# Minibinder design against a DUF1844 domain-containing protein

A histidine, set just after two closely spaced prolines in a loop, is the most distinctive residue of this site on a DUF1844 domain-containing protein from a Deltaproteobacteria bacterium. Much of the remaining site is helical. The binder had 75 residues, with four strands and two helices. All structures and binding effects described here came from models, and experiments might show otherwise.

Target sequence: MPEAEASPASNDTQAQPQETQAFKAFSQGREAAPEITFSTFVVGLSTQALVHLGELPDPHTNQPAADLSAAQQLIDIIAMLEQKTRGNLDRDEQTMLEAILFELRMKYVERARH

Starting binder sequence: RLSDYRLYIFELRNDDRSFFIVIEKFDGNVSIFLSLYDAFDGTFTVRRVSEEDVKDILSKFGFDEALEELDEILQ

Predicted complex (target, then binder):
């Protein structure tokens, strides 16, 4: 049974979409709570990639530790998400995804020189 | 590494900037990262921040519900 009404109850028939977002993550950007969106998912992946690039401390050792193979894998995952979501992201999502990929690739190249 | 791993991400947005507070909890260890995306110049930066810094940010913007969740996360 597809969730054919999967979106209606959460999008159009309940509280205004903006107010629902406000109660969950913000009220017009005034209040935040954890939630999974495309942007938060990609930011999470990019944070892990930066840890593997040695740009951020490894949470297990609290020290930088590069693993370029893991970093490249995460960058490839984010690039795959960009391909799979083409034409389906809003403008803010698309431009942020492009900025993230640019930054990670730049950091990867810089790290790989060493 | 699935044992005791938790990831929490808060998004704070104004017109031109998105702030993400990324909290990673693993085996009792907590790391907090602040991500900033600026849409005008297309920059994305991430840095590690202290618990005190992130609480100051949440308090300054009046994010009381997020502060309560942060306290629960950091226990």
């Amino acid at each position: 049974m597809p969730e054919a009404e999967a979106s209606p109850a959460s999008n159009d028939t309940q509280a205004q979409p903006q107010e629902t977002q406000a109660f969950k993550a913000f009220s017009q950007g005034r209040e935040a709570a954890p939630e999974i969106t495309f942007s938060t998912f990609v930011v999470g992946l990019s944070t892990q990639a930066l840890v593997h690039l040695g740009e951020l401390p490894d949470p297990h050792t609290n020290q930088p530790a590069a693993d370029l193979s893991a970093a490249q894998q995460l960058i490839d995952i984010i690039a795959m998400l960009e391909q799979k979501t083409r034409g389906n992201l809003d403008r803010d999502e698309q431009t942020m995804l492009e900025a993230i990929l640019f930054e990670l690739r730049m950091k990867y190249v810089e790290r790989a020189r060493h | 590494r699935l044992s005791d791993y938790r990831l929490y991400i808060f998004e704070l947005r104004n017109d031109d900037r998105s702030f993400f507070i990324v909290i990673e909890k693993f085996d009792g260890n907590v790391s907090i990262f602040l991500s900033l995306y600026d849409a005008f110049d297309g920059t994305f930066t991430v840095r590690r921040v202290s618990e005190e810094d992130v609480k100051d940010i949440l308090s300054k913007f009046g994010f009381d519900e997020a502060l309560e969740e942060l306290d629960e996360i950091l226990q």

Each trial put substitutions into the incumbent, the best binder up to that point, and was judged against it.

Trial 1. L7Q, in strand 1, increased predicted affinity and became the incumbent. The starting binder could not be placed reliably on the target, whereas this one settled with Gln7 grazing target Gly44 and Gln48. An amide may suit that partly polar patch better than leucine, though such light contact explained little.

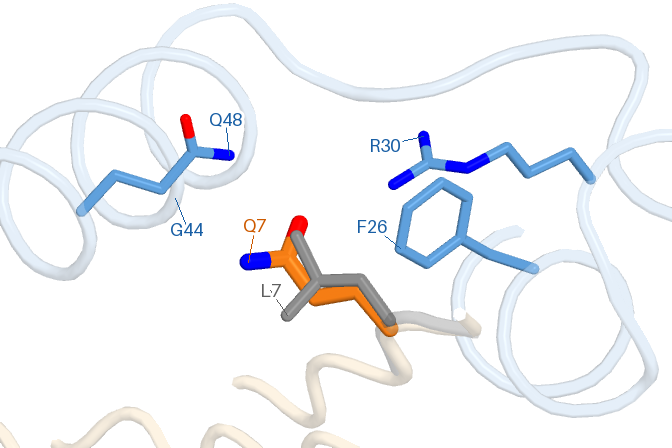
L7Q near target Phe26, Arg30, Gly44 and Gln48, with the old binder overlaid on the new pose, the old side chain gray, the new one orange and target residues blue. Only one of the repeated predictions is pictured each time, with dashes for its possible hydrogen bonds; the description keeps to bonds found in a majority of the models.

Trial 2. G42K, in strand 4, left predicted affinity about the same and was not kept. Lysine, like glycine, only brushed target Ala99, so the added length and charge apparently found no partner.

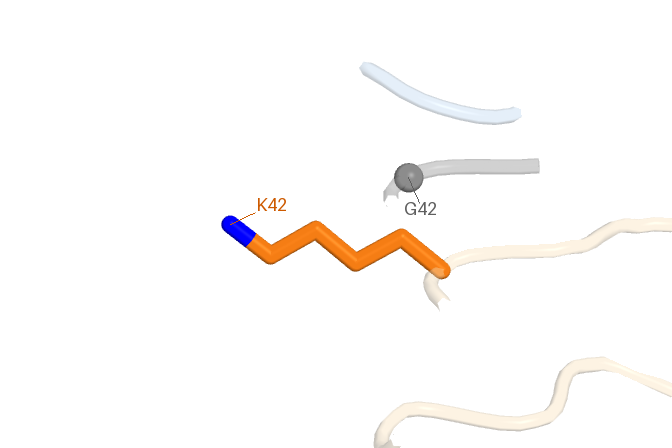
G42K, with no target residue near enough to draw.

Trial 3. With E24V in strand 2 and R48W in strand 4, the binder was predicted to bind about as well as before, and the incumbent stayed. Binder Glu24 had skimmed target Thr47 and Pro59, while valine packed against Pro59. Tryptophan lay against target Pro57, as arginine had. Making both positions hydrophobic brought no net benefit.

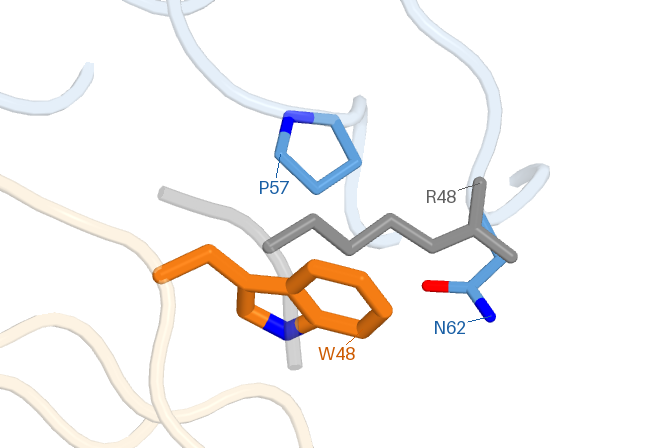
R48W with target Pro57 and Asn62.

Trial 4. E11Q, in strand 1, decreased predicted affinity and was dropped. Glutamate had made only slight contact with target Thr37 and Thr40, and glutamine packed against Thr40 in a shifted pose. Since the side chains are similar in size, the lost charge may have mattered more than the closer contact.

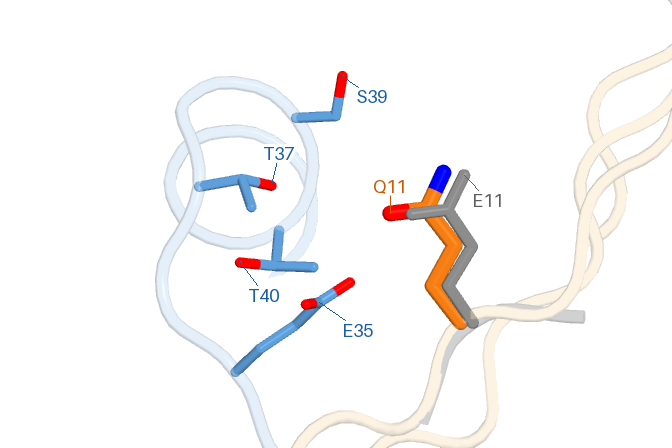
E11Q with target Glu35, Thr37, Ser39 and Thr40, the old binder overlaid on the new pose.

Trial 5. The pair F33L, in strand 3, and K60G, in helix 1, was predicted to bind far worse and was discarded. No reliable pose remained. Binder Phe33 had packed against target Thr47 and Leu56, while Lys60 had no consistent target contact. Leucine may have underfilled the ring's place, or glycine may have weakened the helix; the trial could not separate these.

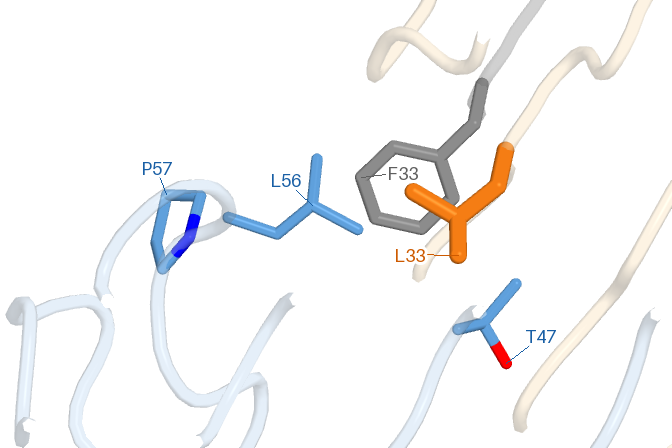
F33L with target Thr47, Leu56 and Pro57.

Trial 6. Predicted affinity decreased with F44Y, in strand 4, so phenylalanine stayed. Its ring had rested on target Ala99 and Ile100, but the tyrosine variant took a different pose, with the ring against target Thr47 and Gln48. The hydroxyl was probably unwelcome in the original nonpolar patch.

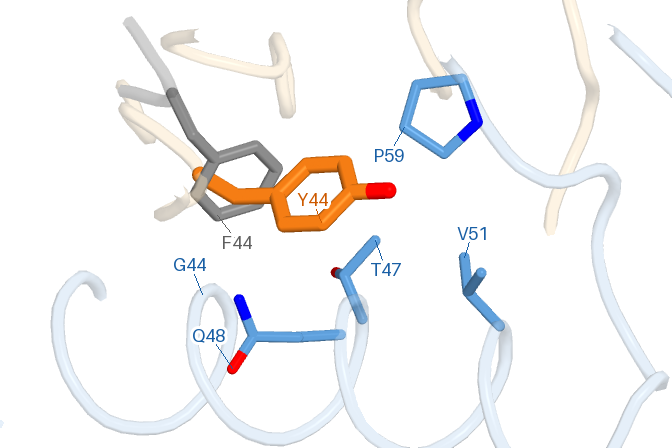
F44Y with target Gly44, Thr47, Gln48, Val51 and Pro59, the old binder overlaid on the new pose.

Trial 7. E11L was predicted to bind worse and was rejected. Leucine packed against target Thr40, which glutamate had only grazed. As the pose shifted, binder Tyr5 gained packing with target Gln48, but binder Tyr37 and Phe44 lost theirs with target Thr95 and Ala99, respectively. As with glutamine, an uncharged side chain here seemed to unsettle the binder's placement.

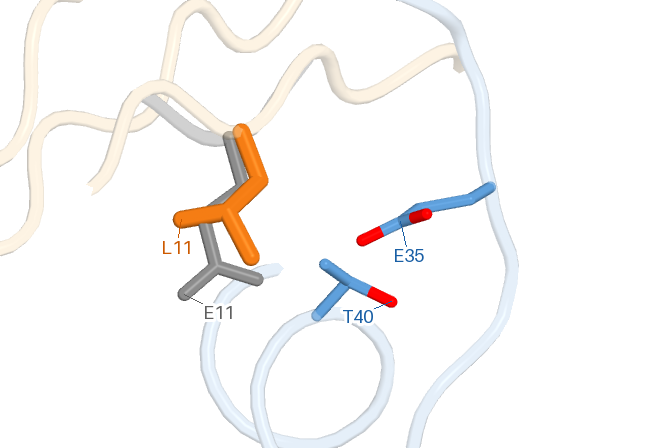
E11L with target Glu35 and Thr40, the old binder overlaid on the new pose.

Trial 8. E11T together with F20Q, in strand 2, caused a large decrease in predicted affinity, and neither was kept. The binder no longer had a dependable pose. Its Phe20 had spanned target Ser39, Thr40, Val43 and Met96, a surface that a polar glutamine would probably cover poorly. However, the other replacements of Glu11 had already hurt, so F20Q could not take all the blame.

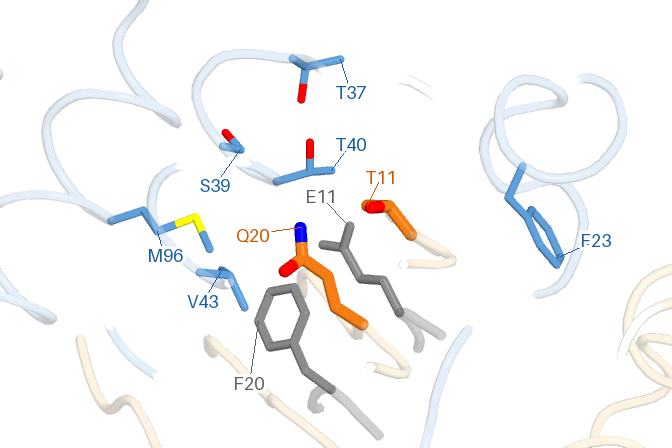
F20Q and E11T with target Phe23, Thr37, Ser39, Thr40, Val43 and Met96.

Trial 9. I9V, in strand 1, and E24Q together increased predicted affinity, giving a new incumbent. Valine kept isoleucine's packing against target Thr40, and Gln24 packed against target Pro59, which glutamate had only skimmed. In the shifted pose, binder Tyr5 also reached Pro59, and binder Gln7 packed against and hydrogen-bonded to target Gln48, although binder Phe44 left target Ala99. A smaller side chain and a neutralized charge may have let the sheet seat better, but neither was tested alone.

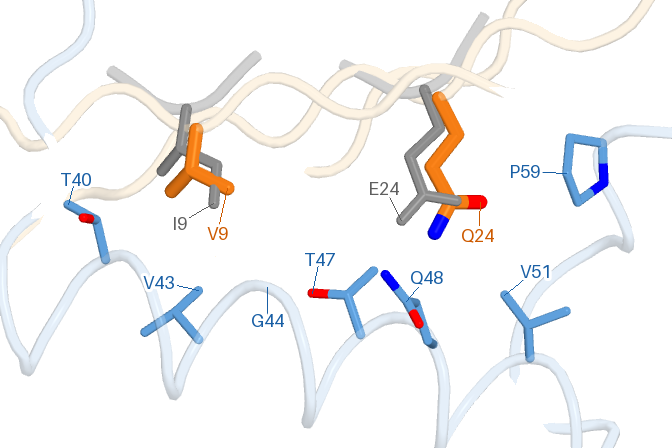
I9V and E24Q with target Thr40, Val43, Gly44, Thr47, Gln48, Val51 and Pro59, the old binder overlaid on the new pose.

Trial 10. The binder carrying E69L, in helix 2, was predicted to bind better and took over as incumbent. Glutamate had hardly reached target Pro34, whereas leucine packed against it. A hydrophobic side chain plausibly suited the nonpolar proline ring better than a carboxylate did.

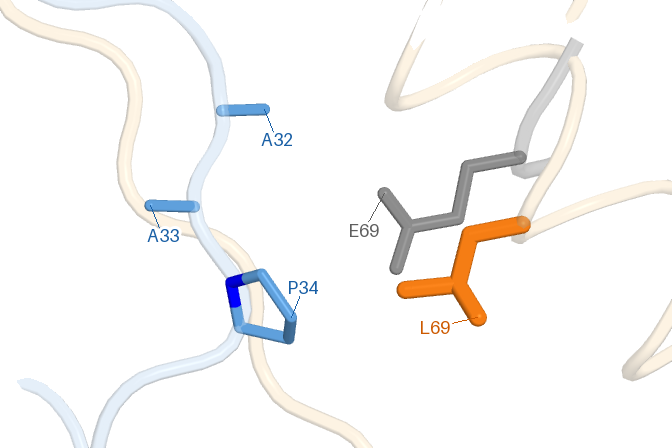
E69L with target Ala32, Ala33 and Pro34.

Trial 11. F26Y, in strand 2, made no appreciable difference to predicted affinity and was not adopted. Both rings packed against target Pro59 and His60, and tyrosine added a hydrogen bond to His60. That bond may only have repaid the cost of taking the polar groups out of water.

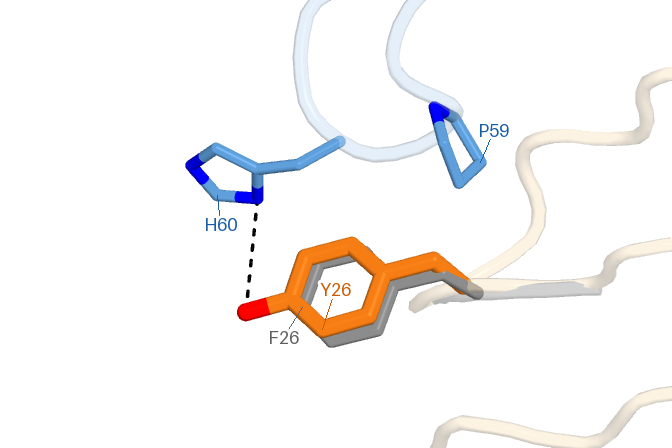
F26Y with target Pro59 and His60, the old binder overlaid on the new pose.

Trial 12. Y37N, in strand 3, decreased predicted affinity and was set aside. Tyrosine had hydrogen-bonded to target Thr95 and packed against Thr95, Met96 and Ala99. Asparagine retained only the Met96 contact, probably being too short to cover this helix face. New packing between binder Phe44 and target Ser46 did not compensate.

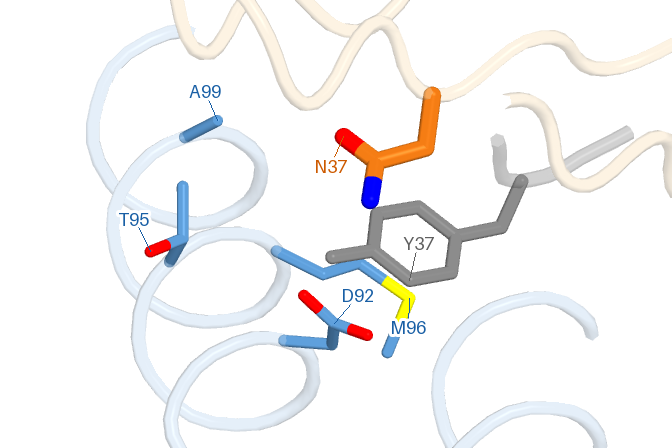
Y37N with target Asp92, Thr95, Met96 and Ala99.

Trial 13. Predicted affinity was essentially unchanged by K60R, and lysine remained. Neither side chain made a lasting contact with the target, and the exchange preserved the positive charge on helix 1.

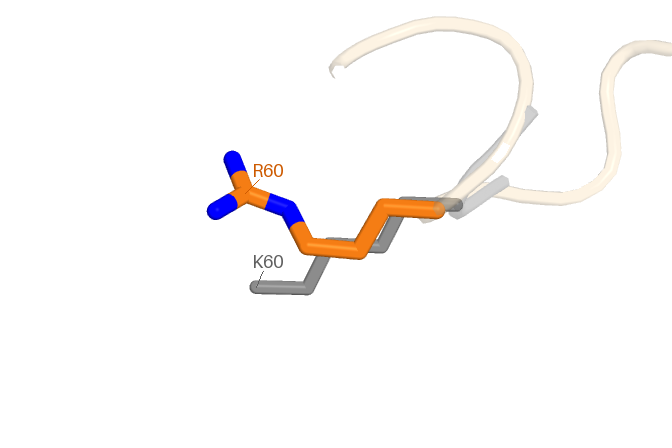
K60R, the old binder overlaid on the new pose, with no target residue near enough to draw.

Trial 14. Q24I was predicted to bind about as well as the incumbent, which stayed in place. Isoleucine packed against target Pro59 as glutamine had. Binder Gln7 lost its packing and hydrogen bond with target Gly44, and binder Arg13 lost a salt bridge to target Asp92. The contacts did not explain why these losses carried no evident cost.

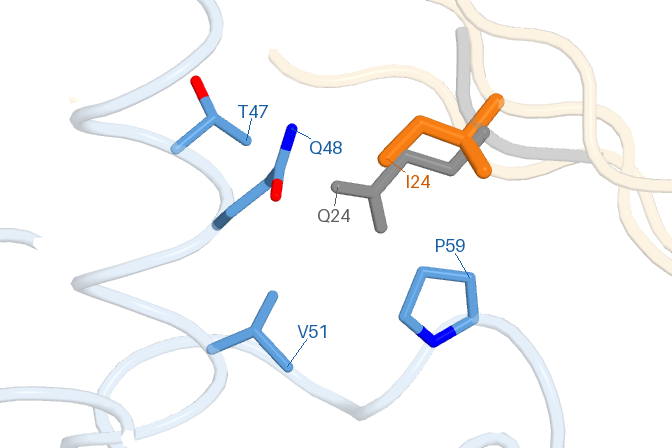
Q24I with target Thr47, Gln48, Val51 and Pro59.

Trial 15. A66P, in helix 2, had no clear effect on predicted affinity and was not carried forward. Neither residue held a contact with the target. Proline often disrupts helices, but the model appeared to tolerate it here.

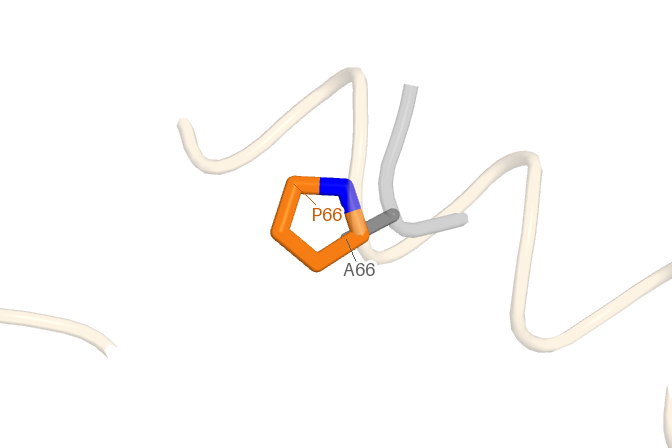
A66P, the old binder overlaid on the new pose, with no target residue near enough to draw.

Trial 16. With Q24L, predicted affinity decreased, and glutamine was retained. Leucine still packed against target Pro59, but binder Phe26 lost its contact with that proline, and binder Gln7 lost its hydrogen bond to the target Gly44 backbone. Binder Leu2 gained packing with target Gln48, Val51 and His52. Because isoleucine had been tolerated, leucine's shape was a likelier cause than its hydrophobicity.

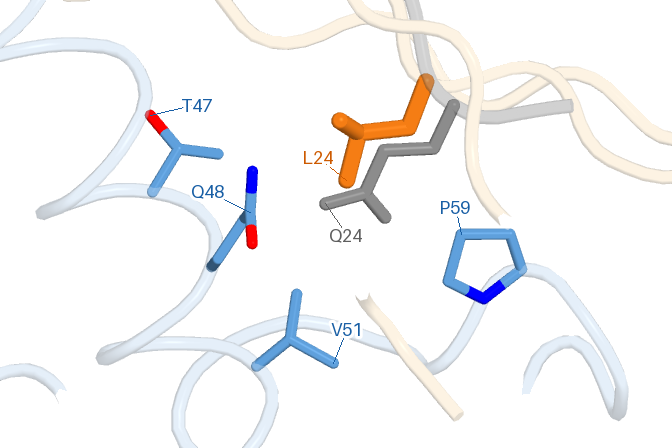
Q24L with target Thr47, Gln48, Val51 and Pro59.

Trial 17. V46T and R48E, both in strand 4, were together predicted to bind better, and the pair entered the incumbent. Threonine kept valine's packing against target Leu50 and Leu56. Glutamate packed against target Pro57 as arginine had, but lacked its hydrogen bond to target Asn62. The pose shifted, yet these contacts did not account for the gain, and neither substitution could be credited alone.

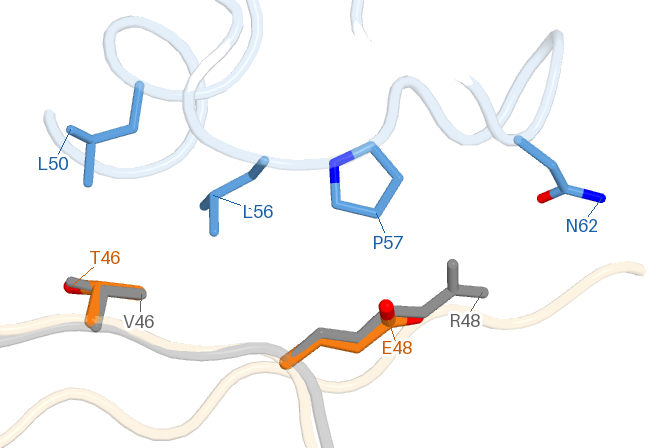
V46T and R48E with target Leu50, Leu56, Pro57 and Asn62.

The best design overall carried L7Q, I9V, E24Q, V46T, R48E and E69L. It had a confidently modelled interface and was predicted to bind far better than the starting binder.

Final binder sequence: RLSDYRQYVFELRNDDRSFFIVIQKFDGNVSIFLSLYDAFDGTFTTREVSEEDVKDILSKFGFDEALELLDEILQ

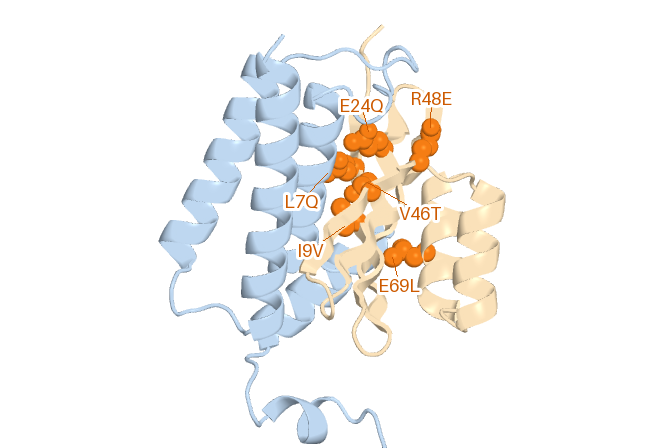
The whole final complex, with the target pale blue, the binder pale orange and side chains that differ from the start as orange spheres.

For this target, the predictions favored a sheet presenting aromatic side chains to the helices. Binder Phe20 covered target Ser39, Thr40, Val43 and Met96, and binder Phe33 met target Thr47, Leu56 and Pro57, though both were tested only in paired substitutions. Position 44 preferred phenylalanine to tyrosine against target Val43, Ala99 and Ile100. Position 37 preferred tyrosine, which could both pack against and hydrogen-bond to target Thr95.

Around these rings, the predictions favored glutamine at binder position 7, hydrogen-bonded to target Gln48 and the Gly44 backbone, and leucine at position 69, against target Ala32, Ala33 and Pro34. Either phenylalanine or tyrosine served at position 26 beside target Pro59 and His60, and glutamine or isoleucine at position 24. Val9 with Gln24, and Thr46 with Glu48, were supported only as pairs. Binder Arg13 formed a salt bridge with target Asp92, though a variant without that bridge fared about as well.

The predictions argued against replacing binder Glu11 with an uncharged residue, shortening Tyr37, adding a hydroxyl to Phe44 or placing leucine at position 24. They also cautioned against giving up the rings at positions 20 and 33. An added contact or hydrogen bond did not by itself ensure higher predicted affinity.